The target is the phage gp6-like head-tail connector protein from Lactobacillaceae.

Target sequence: MEHDALFEEFKTHIEWEDSMDDSMLDRYLEMARQYVRNATGNETDQLVLMVAAILNDYRVPEKEMATALDSLTPFFIQEVYSNDTVNQSSEA

Starting binder sequence: SKYDVRVIIYDKDLNELAVLDLKDQTATVNVTITFTGKDGKDITVTRTQTFPEGGPQMAVIKIEDDNGNVYFLVIEIRPQ

The two are predicted to dock like this:
Amino acid sequence: MEHDALFEEFKTHIEWEDSMDDSMLDRYLEMARQYVRNATGNETDQLVLMVAAILNDYRVPEKEMATALDSLTPFFIQEVYSNDTVNQSSEA
Amino acid sequence: SKYDVRVIIYDKDLNELAVLDLKDQTATVNVTITFTGKDGKDITVTRTQTFPEGGPQMAVIKIEDDNGNVYFLVIEIRPQ
């Protein structure tokens, strides 16, 4: 996988070291991109990094991971409010 | 697989206007939630939301009423 600037920023954010297997970092970043896109309709880099860091910190499914992800709700709301994007209700 | 779902309505100031907890859901969730809007009238939102399988997911949807008031429908899903 080619590694772009966001991947390198992710490694810096989590204090990654050369002895670590970077194949898991790609997976967390991909999961984070999906999570942010599904939640907001955008892949805003800062939100992706926040989610990826939570996934890395809680590497297995735990109640603490879900709670940590829920804490990002105000940031996701702000993203949707600030951008005229696809995640708007058209339903009655 | 089975999922737990929480549905929350927020106003623009992040006050919770309604909360609905649904158990034993599939990754396709039929949501109906009613809340009292800023103008004192009840608003009902109906939505079918489909999520990727496997892990926790979220959807945030902006809602506007007839008077231009803004709310957010937040759907949180997680494996049991």

All structures and binding changes described here are a computational model's predictions, not experimental observations.

## Ala59 to Trp

Is my colleague right that mutating binder Ala59 to Trp weakens predicted binding?

Yes, this candidate is predicted to bind more weakly, so the starting sequence remains the working design. Ala59, on strand 5, only grazes target Asn38 and Ala39. Trp rests against Asn38 and hydrogen-bonds to its backbone. These added contacts do not explain the decline, though the large, rigid ring may be awkward to accommodate.

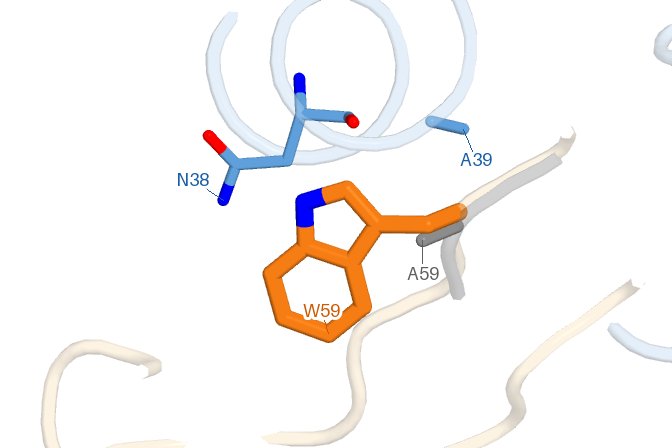
Ala59 to Trp is shown beside target Asn38 and Ala39, with the old side chain gray, the new one orange and target residues blue. Only one of the repeated predictions is pictured each time, with dashes for its possible hydrogen bonds; the text counts only contacts that most of the models share.

## Phe72 to Leu

How does the Phe72 to Leu candidate compare with the working design?

It is predicted to bind far more weakly and is set aside. Binder Phe72, on strand 6, lies against target Ile77, Val80 and Tyr81, a hydrophobic stretch of helix. With Leu, the model finds no reliable arrangement of the complex, so the new contacts are unknown. The broad aromatic ring probably covers this patch in a way Leu cannot.

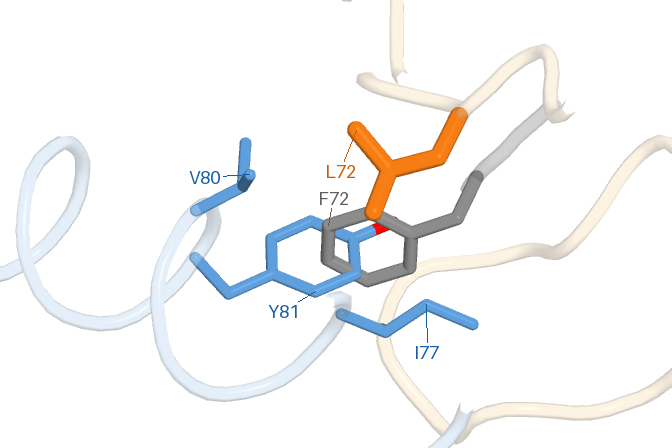
Phe72 to Leu is shown with target Ile77, Val80 and Tyr81.

## Glu76 to His

If I drop Glu76 to His from the panel, do I miss a better binder?

Yes, predicted binding improves, and this candidate becomes the working design. Binder Glu76, on strand 6, puts a negative charge against the negative Asp70 of the target. His stays in contact with Asp70 and hydrogen-bonds to both it and target Thr73. The gain likely comes from replacing repulsion with a compatible polar partner.

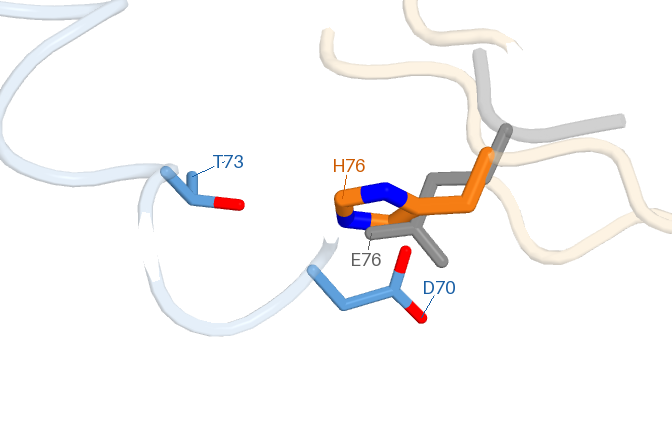
Glu76 to His is shown with target Asp70 and Thr73.

## Thr46 to Glu

My colleague expects Thr46 to Glu to bind more poorly than the working design. Do the predictions agree?

No, predicted binding is comparable, and the mutation is not kept. Neither Thr nor Glu at this position on binder strand 4 makes lasting contact with the target, so the added charge seems to have little to act on.

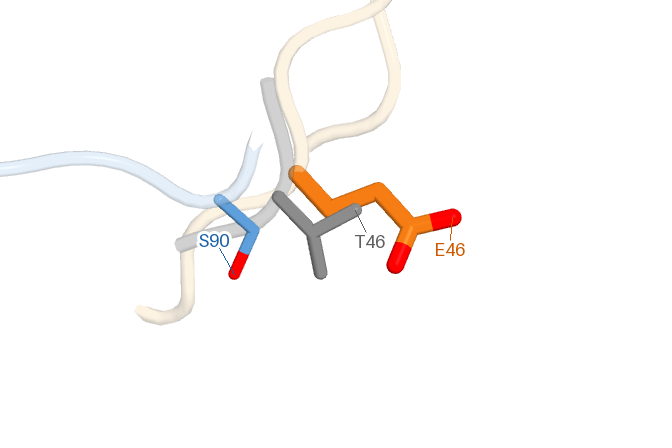
Thr46 to Glu is shown with target Ser90.

## Glu64 to Ala

What does Glu64 to Ala do to binding?

Modelled binding stays about the same, as does the working design. Binder Glu64, on strand 5, just brushes target Ser89, while Ala has no persistent contact. The long acidic side chain apparently contributes little.

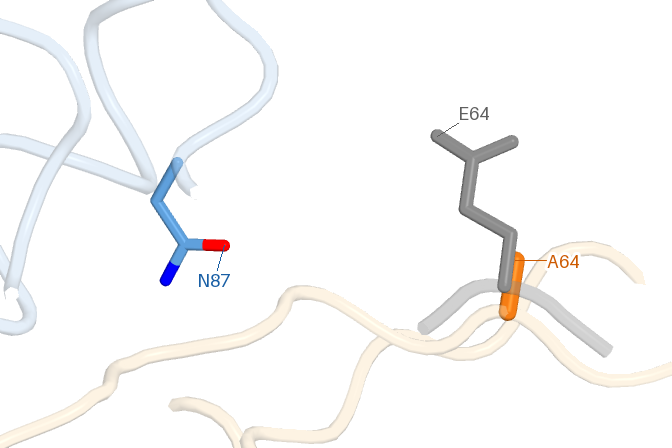
Glu64 to Ala is shown with target Asn87.

## Glu64 to Met

I'm tempted to skip Glu64 to Met. Would that mean overlooking a stronger binder?

No, it is predicted to bind about as well and is not adopted. Met loses the faint touch on target Ser89 and finds no steady partner of its own. Elsewhere, binder Val60 loses contact with target Phe76, without evident cost. A hydrophobic side chain seems to have nothing to bury against here.

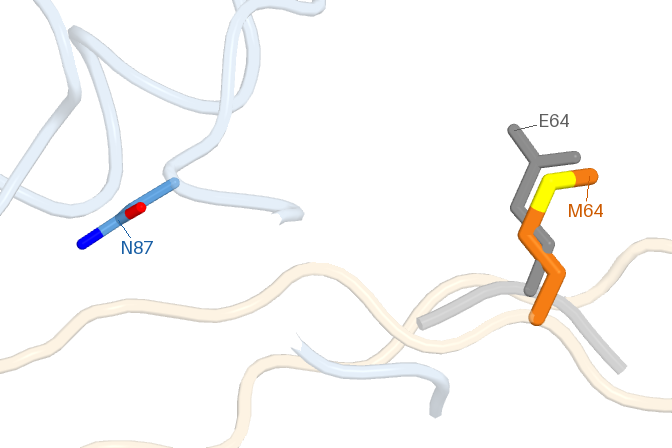
Glu64 to Met is shown with target Asn87.

## Leu14 to Ile

Is it true, as my colleague thinks, that Leu14 to Ile lowers predicted affinity?

No, computed affinity is similar, so Leu14 stays. From a binder loop, both side chains touch target Pro74 and Ile77. They share size and hydrophobicity, and this site appears indifferent to where the chain branches.

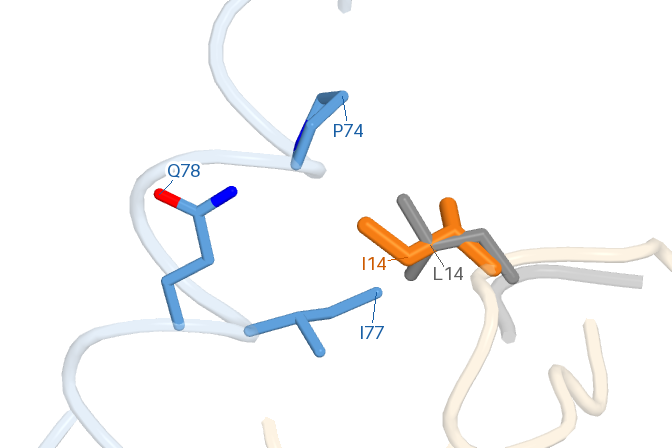
Leu14 to Ile is shown with target Pro74, Ile77 and Gln78.

## Asp42 to Arg

How does the Asp42 to Arg candidate bind relative to the working design?

It is expected to bind much the same and is not carried forward. The mutation reverses a charge on binder strand 4, but neither residue engages the target consistently, which probably explains the lack of effect.

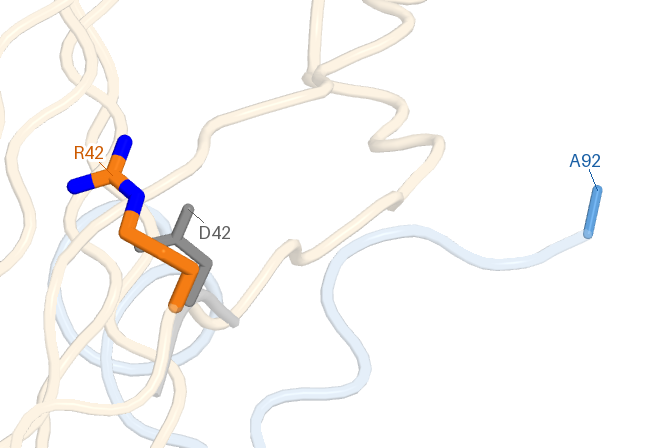
Asp42 to Arg is shown with target Ala92.

## Glu64 to Ser

Would leaving out Glu64 to Ser cost me a better binder?

No, predicted binding is about level, and Glu64 is retained. In place of Glu's glancing contact with target Ser89, Ser forms a backbone-to-backbone hydrogen bond with target Glu91, to no clear benefit. Taken with Ala and Met, this suggests that the side chain at binder position 64 matters little.

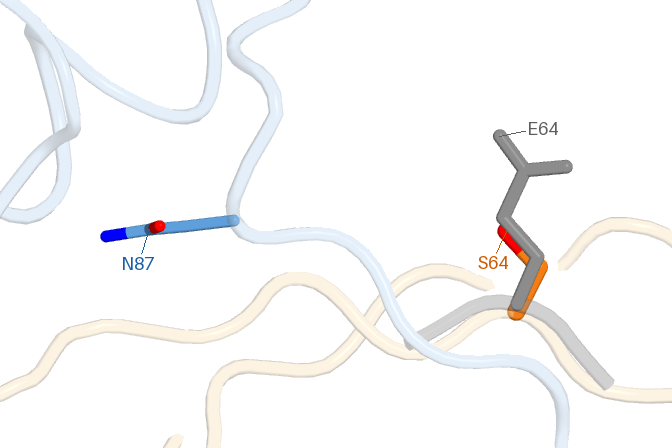
Glu64 to Ser is shown with target Asn87.

## Val70 to Ile

My colleague suspects that Val70 to Ile loosens binding. Does the model bear that out?

No, the two are predicted to bind comparably, and Val70 stays. On binder strand 6, either residue leans on the ring of target Tyr81. The extra carbon of Ile reaches no new partner, so Val seems sufficient.

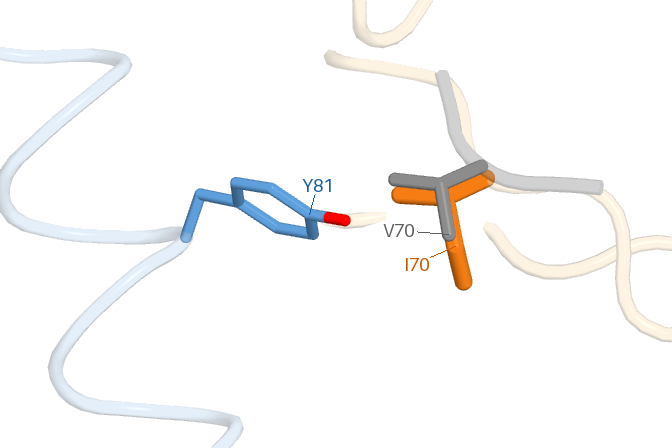
Val70 to Ile is shown with target Tyr81.

## Phe51 to Gly

How does Phe51 to Gly fare against the working design?

Predicted binding is weaker, so the mutation is discarded. Phe51, in a binder loop, only skims target Asn38. Gly loses that contact, and neighboring binder Pro52 comes away from target Gln34. Since the direct contact is so light, the cost may come from a more flexible, less well supported loop.

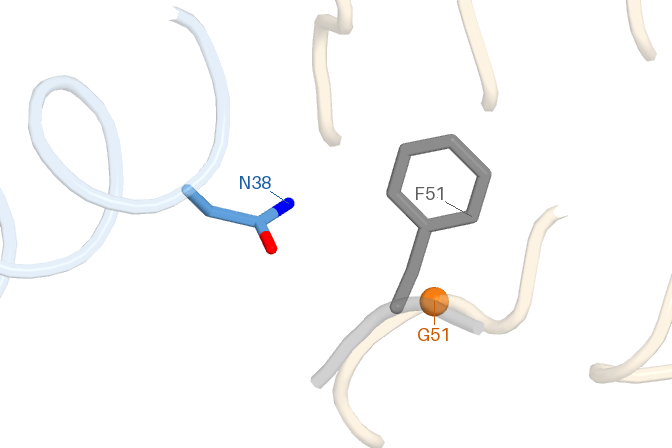
Phe51 to Gly is shown with target Asn38.

## Arg78 to Lys

If I remove Arg78 to Lys from the panel, am I passing up tighter binding?

No, modelled binding is about equal, and the working design keeps Arg78. On binder strand 6, Arg touches target Ala66 and forms a salt bridge with target Asp70. Lys preserves the Ala66 contact and the positive charge but not the bridge, which suggests that this particular ion pair is dispensable.

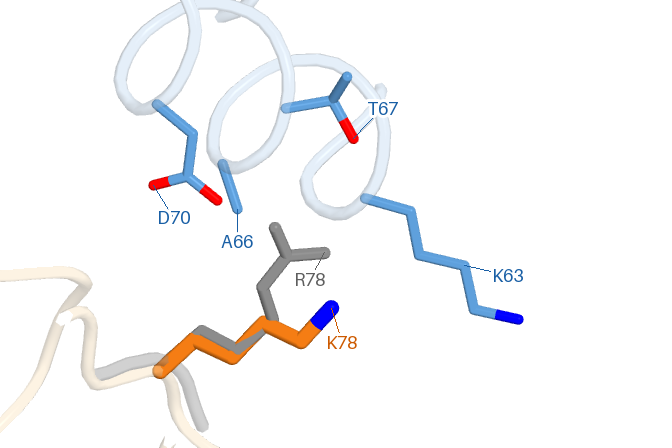
Arg78 to Lys is shown with target Lys63, Ala66, Thr67 and Asp70.

## Ala59 to Ile

Is my colleague correct that Ala59 to Ile is predicted to bind less well than the working design?

No, it is predicted to bind more strongly and becomes the working design, with His76 retained. Ala59 here grazes target Ala39, and Ile makes only light contact with target Asn38, Ala39 and Asn87. Nearby, binder Gln57 settles against target Tyr35 and Asn38 and hydrogen-bonds to the Tyr35 backbone. Meanwhile, binder Pro52 leaves target Gln34, binder Met58 no longer rests on target Ala39, and binder His76 loses its hydrogen bond to target Thr73.

The benefit may therefore be indirect. Ile branches close to the backbone and favors strands, so it could position strand 5 in a way that neither Ala nor the bulkier Trp does.

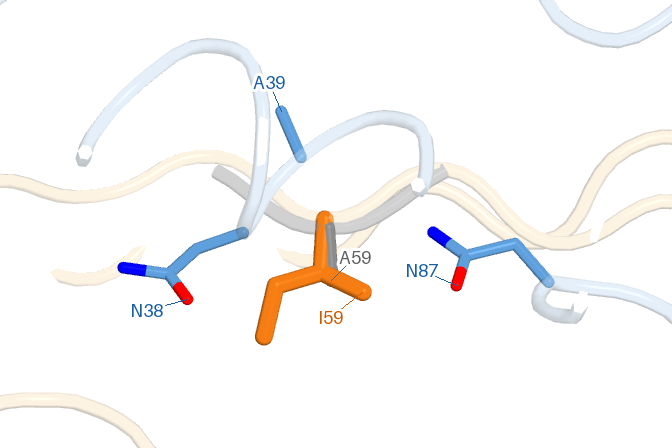
Ala59 to Ile is shown with target Asn38, Ala39 and Asn87.

## Val74 to Leu

How does binding of the Val74 to Leu candidate compare?

It is predicted to be much weaker, so Val74 stays. On binder strand 6, Val touches target Thr73 and Ile77, whereas Leu keeps only Thr73. Binder Gln57 also loses its contacts with target Tyr35 and Asn38, including the hydrogen bond, although binder Met58 gains a backbone hydrogen bond with target Ala39. The longer side chain may fit poorly and shift the sheet against the target's helices.

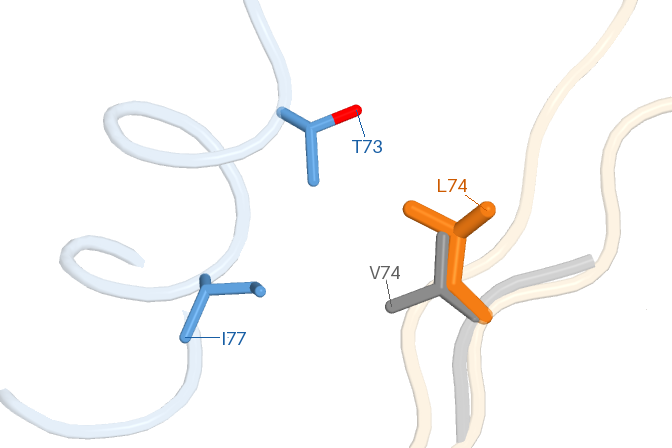
Val74 to Leu is shown with target Thr73 and Ile77.

## Gly55 to Phe

I'm inclined to drop Gly55 to Phe. Would I miss a better binder?

Yes, it is predicted to bind more tightly, and Phe55 joins His76 and Ile59 in the working design. Gly55, in a binder loop, has no stable contact with the target. Phe reaches target Met31, Leu55, Pro61 and Met65. Burying its ring among these hydrophobic residues probably outweighs the contacts lost between binder Pro52 and target Asn38, and between binder Pro56 and target Met65.

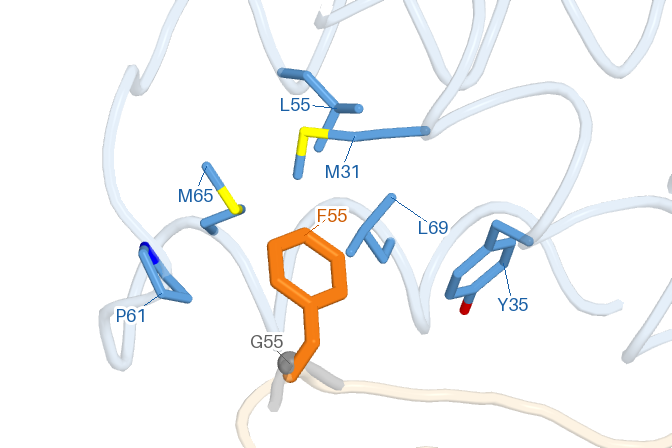
Gly55 to Phe is shown with target Met31, Tyr35, Leu55, Pro61, Met65 and Leu69.

## Val60 to Leu

My colleague thinks Val60 to Leu reduces predicted affinity. Is that so?

Yes, computed binding declines, and the mutation is not kept. On binder strand 5, both residues form a backbone hydrogen bond with target Ala39 and touch target Phe76, Ile77 and Val80. The losses lie elsewhere: binder Met58 gives up its backbone hydrogen bond to target Tyr35, and binder Val74 parts from target Ile77. The extra bulk may push these neighbors out of place.

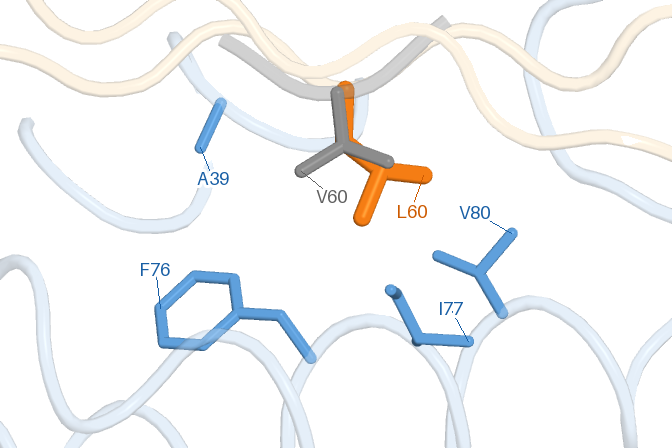
Val60 to Leu is shown with target Ala39, Phe76, Ile77 and Val80.

## What this target wants from a binder

The best design combines Glu76 to His, Ala59 to Ile and Gly55 to Phe. It has a confidently modelled interface and is predicted to bind far better than the starting sequence.

Final binder sequence: SKYDVRVIIYDKDLNELAVLDLKDQTATVNVTITFTGKDGKDITVTRTQTFPEGFPQMIVIKIEDDNGNVYFLVIHIRPQ

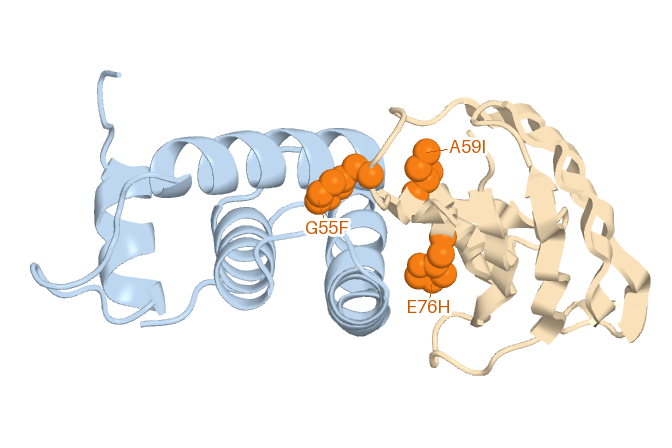
The whole final complex is shown with the target pale blue, the binder pale orange and the side chains that differ from the start as orange spheres.

The predictions favor a closely fitted hydrophobic face against target Thr73, Phe76, Ile77, Val80 and Tyr81. In the binder, that means aromatic Phe72 and compact Val60 and Val74, with Leu predicted to weaken binding at each. Binder Tyr10 and Met58 add to this face but were not varied, while Ile is tolerated at positions 14 and 70.

They also favor a large hydrophobic ring at binder position 55, reaching the patch around target Met31 and Met65. Ile at binder position 59 appears to help Gln57 meet target Tyr35 and Asn38. Facing target Asp70, the model prefers a hydrogen-bonding His at binder position 76 and accepts Arg or Lys at 78.

The predictions argue against an acidic side chain at binder position 76, Trp at 59 and Gly at 51. The mutations tried at binder positions 42, 46 and 64, which have little or no target contact, leave predicted binding about the same.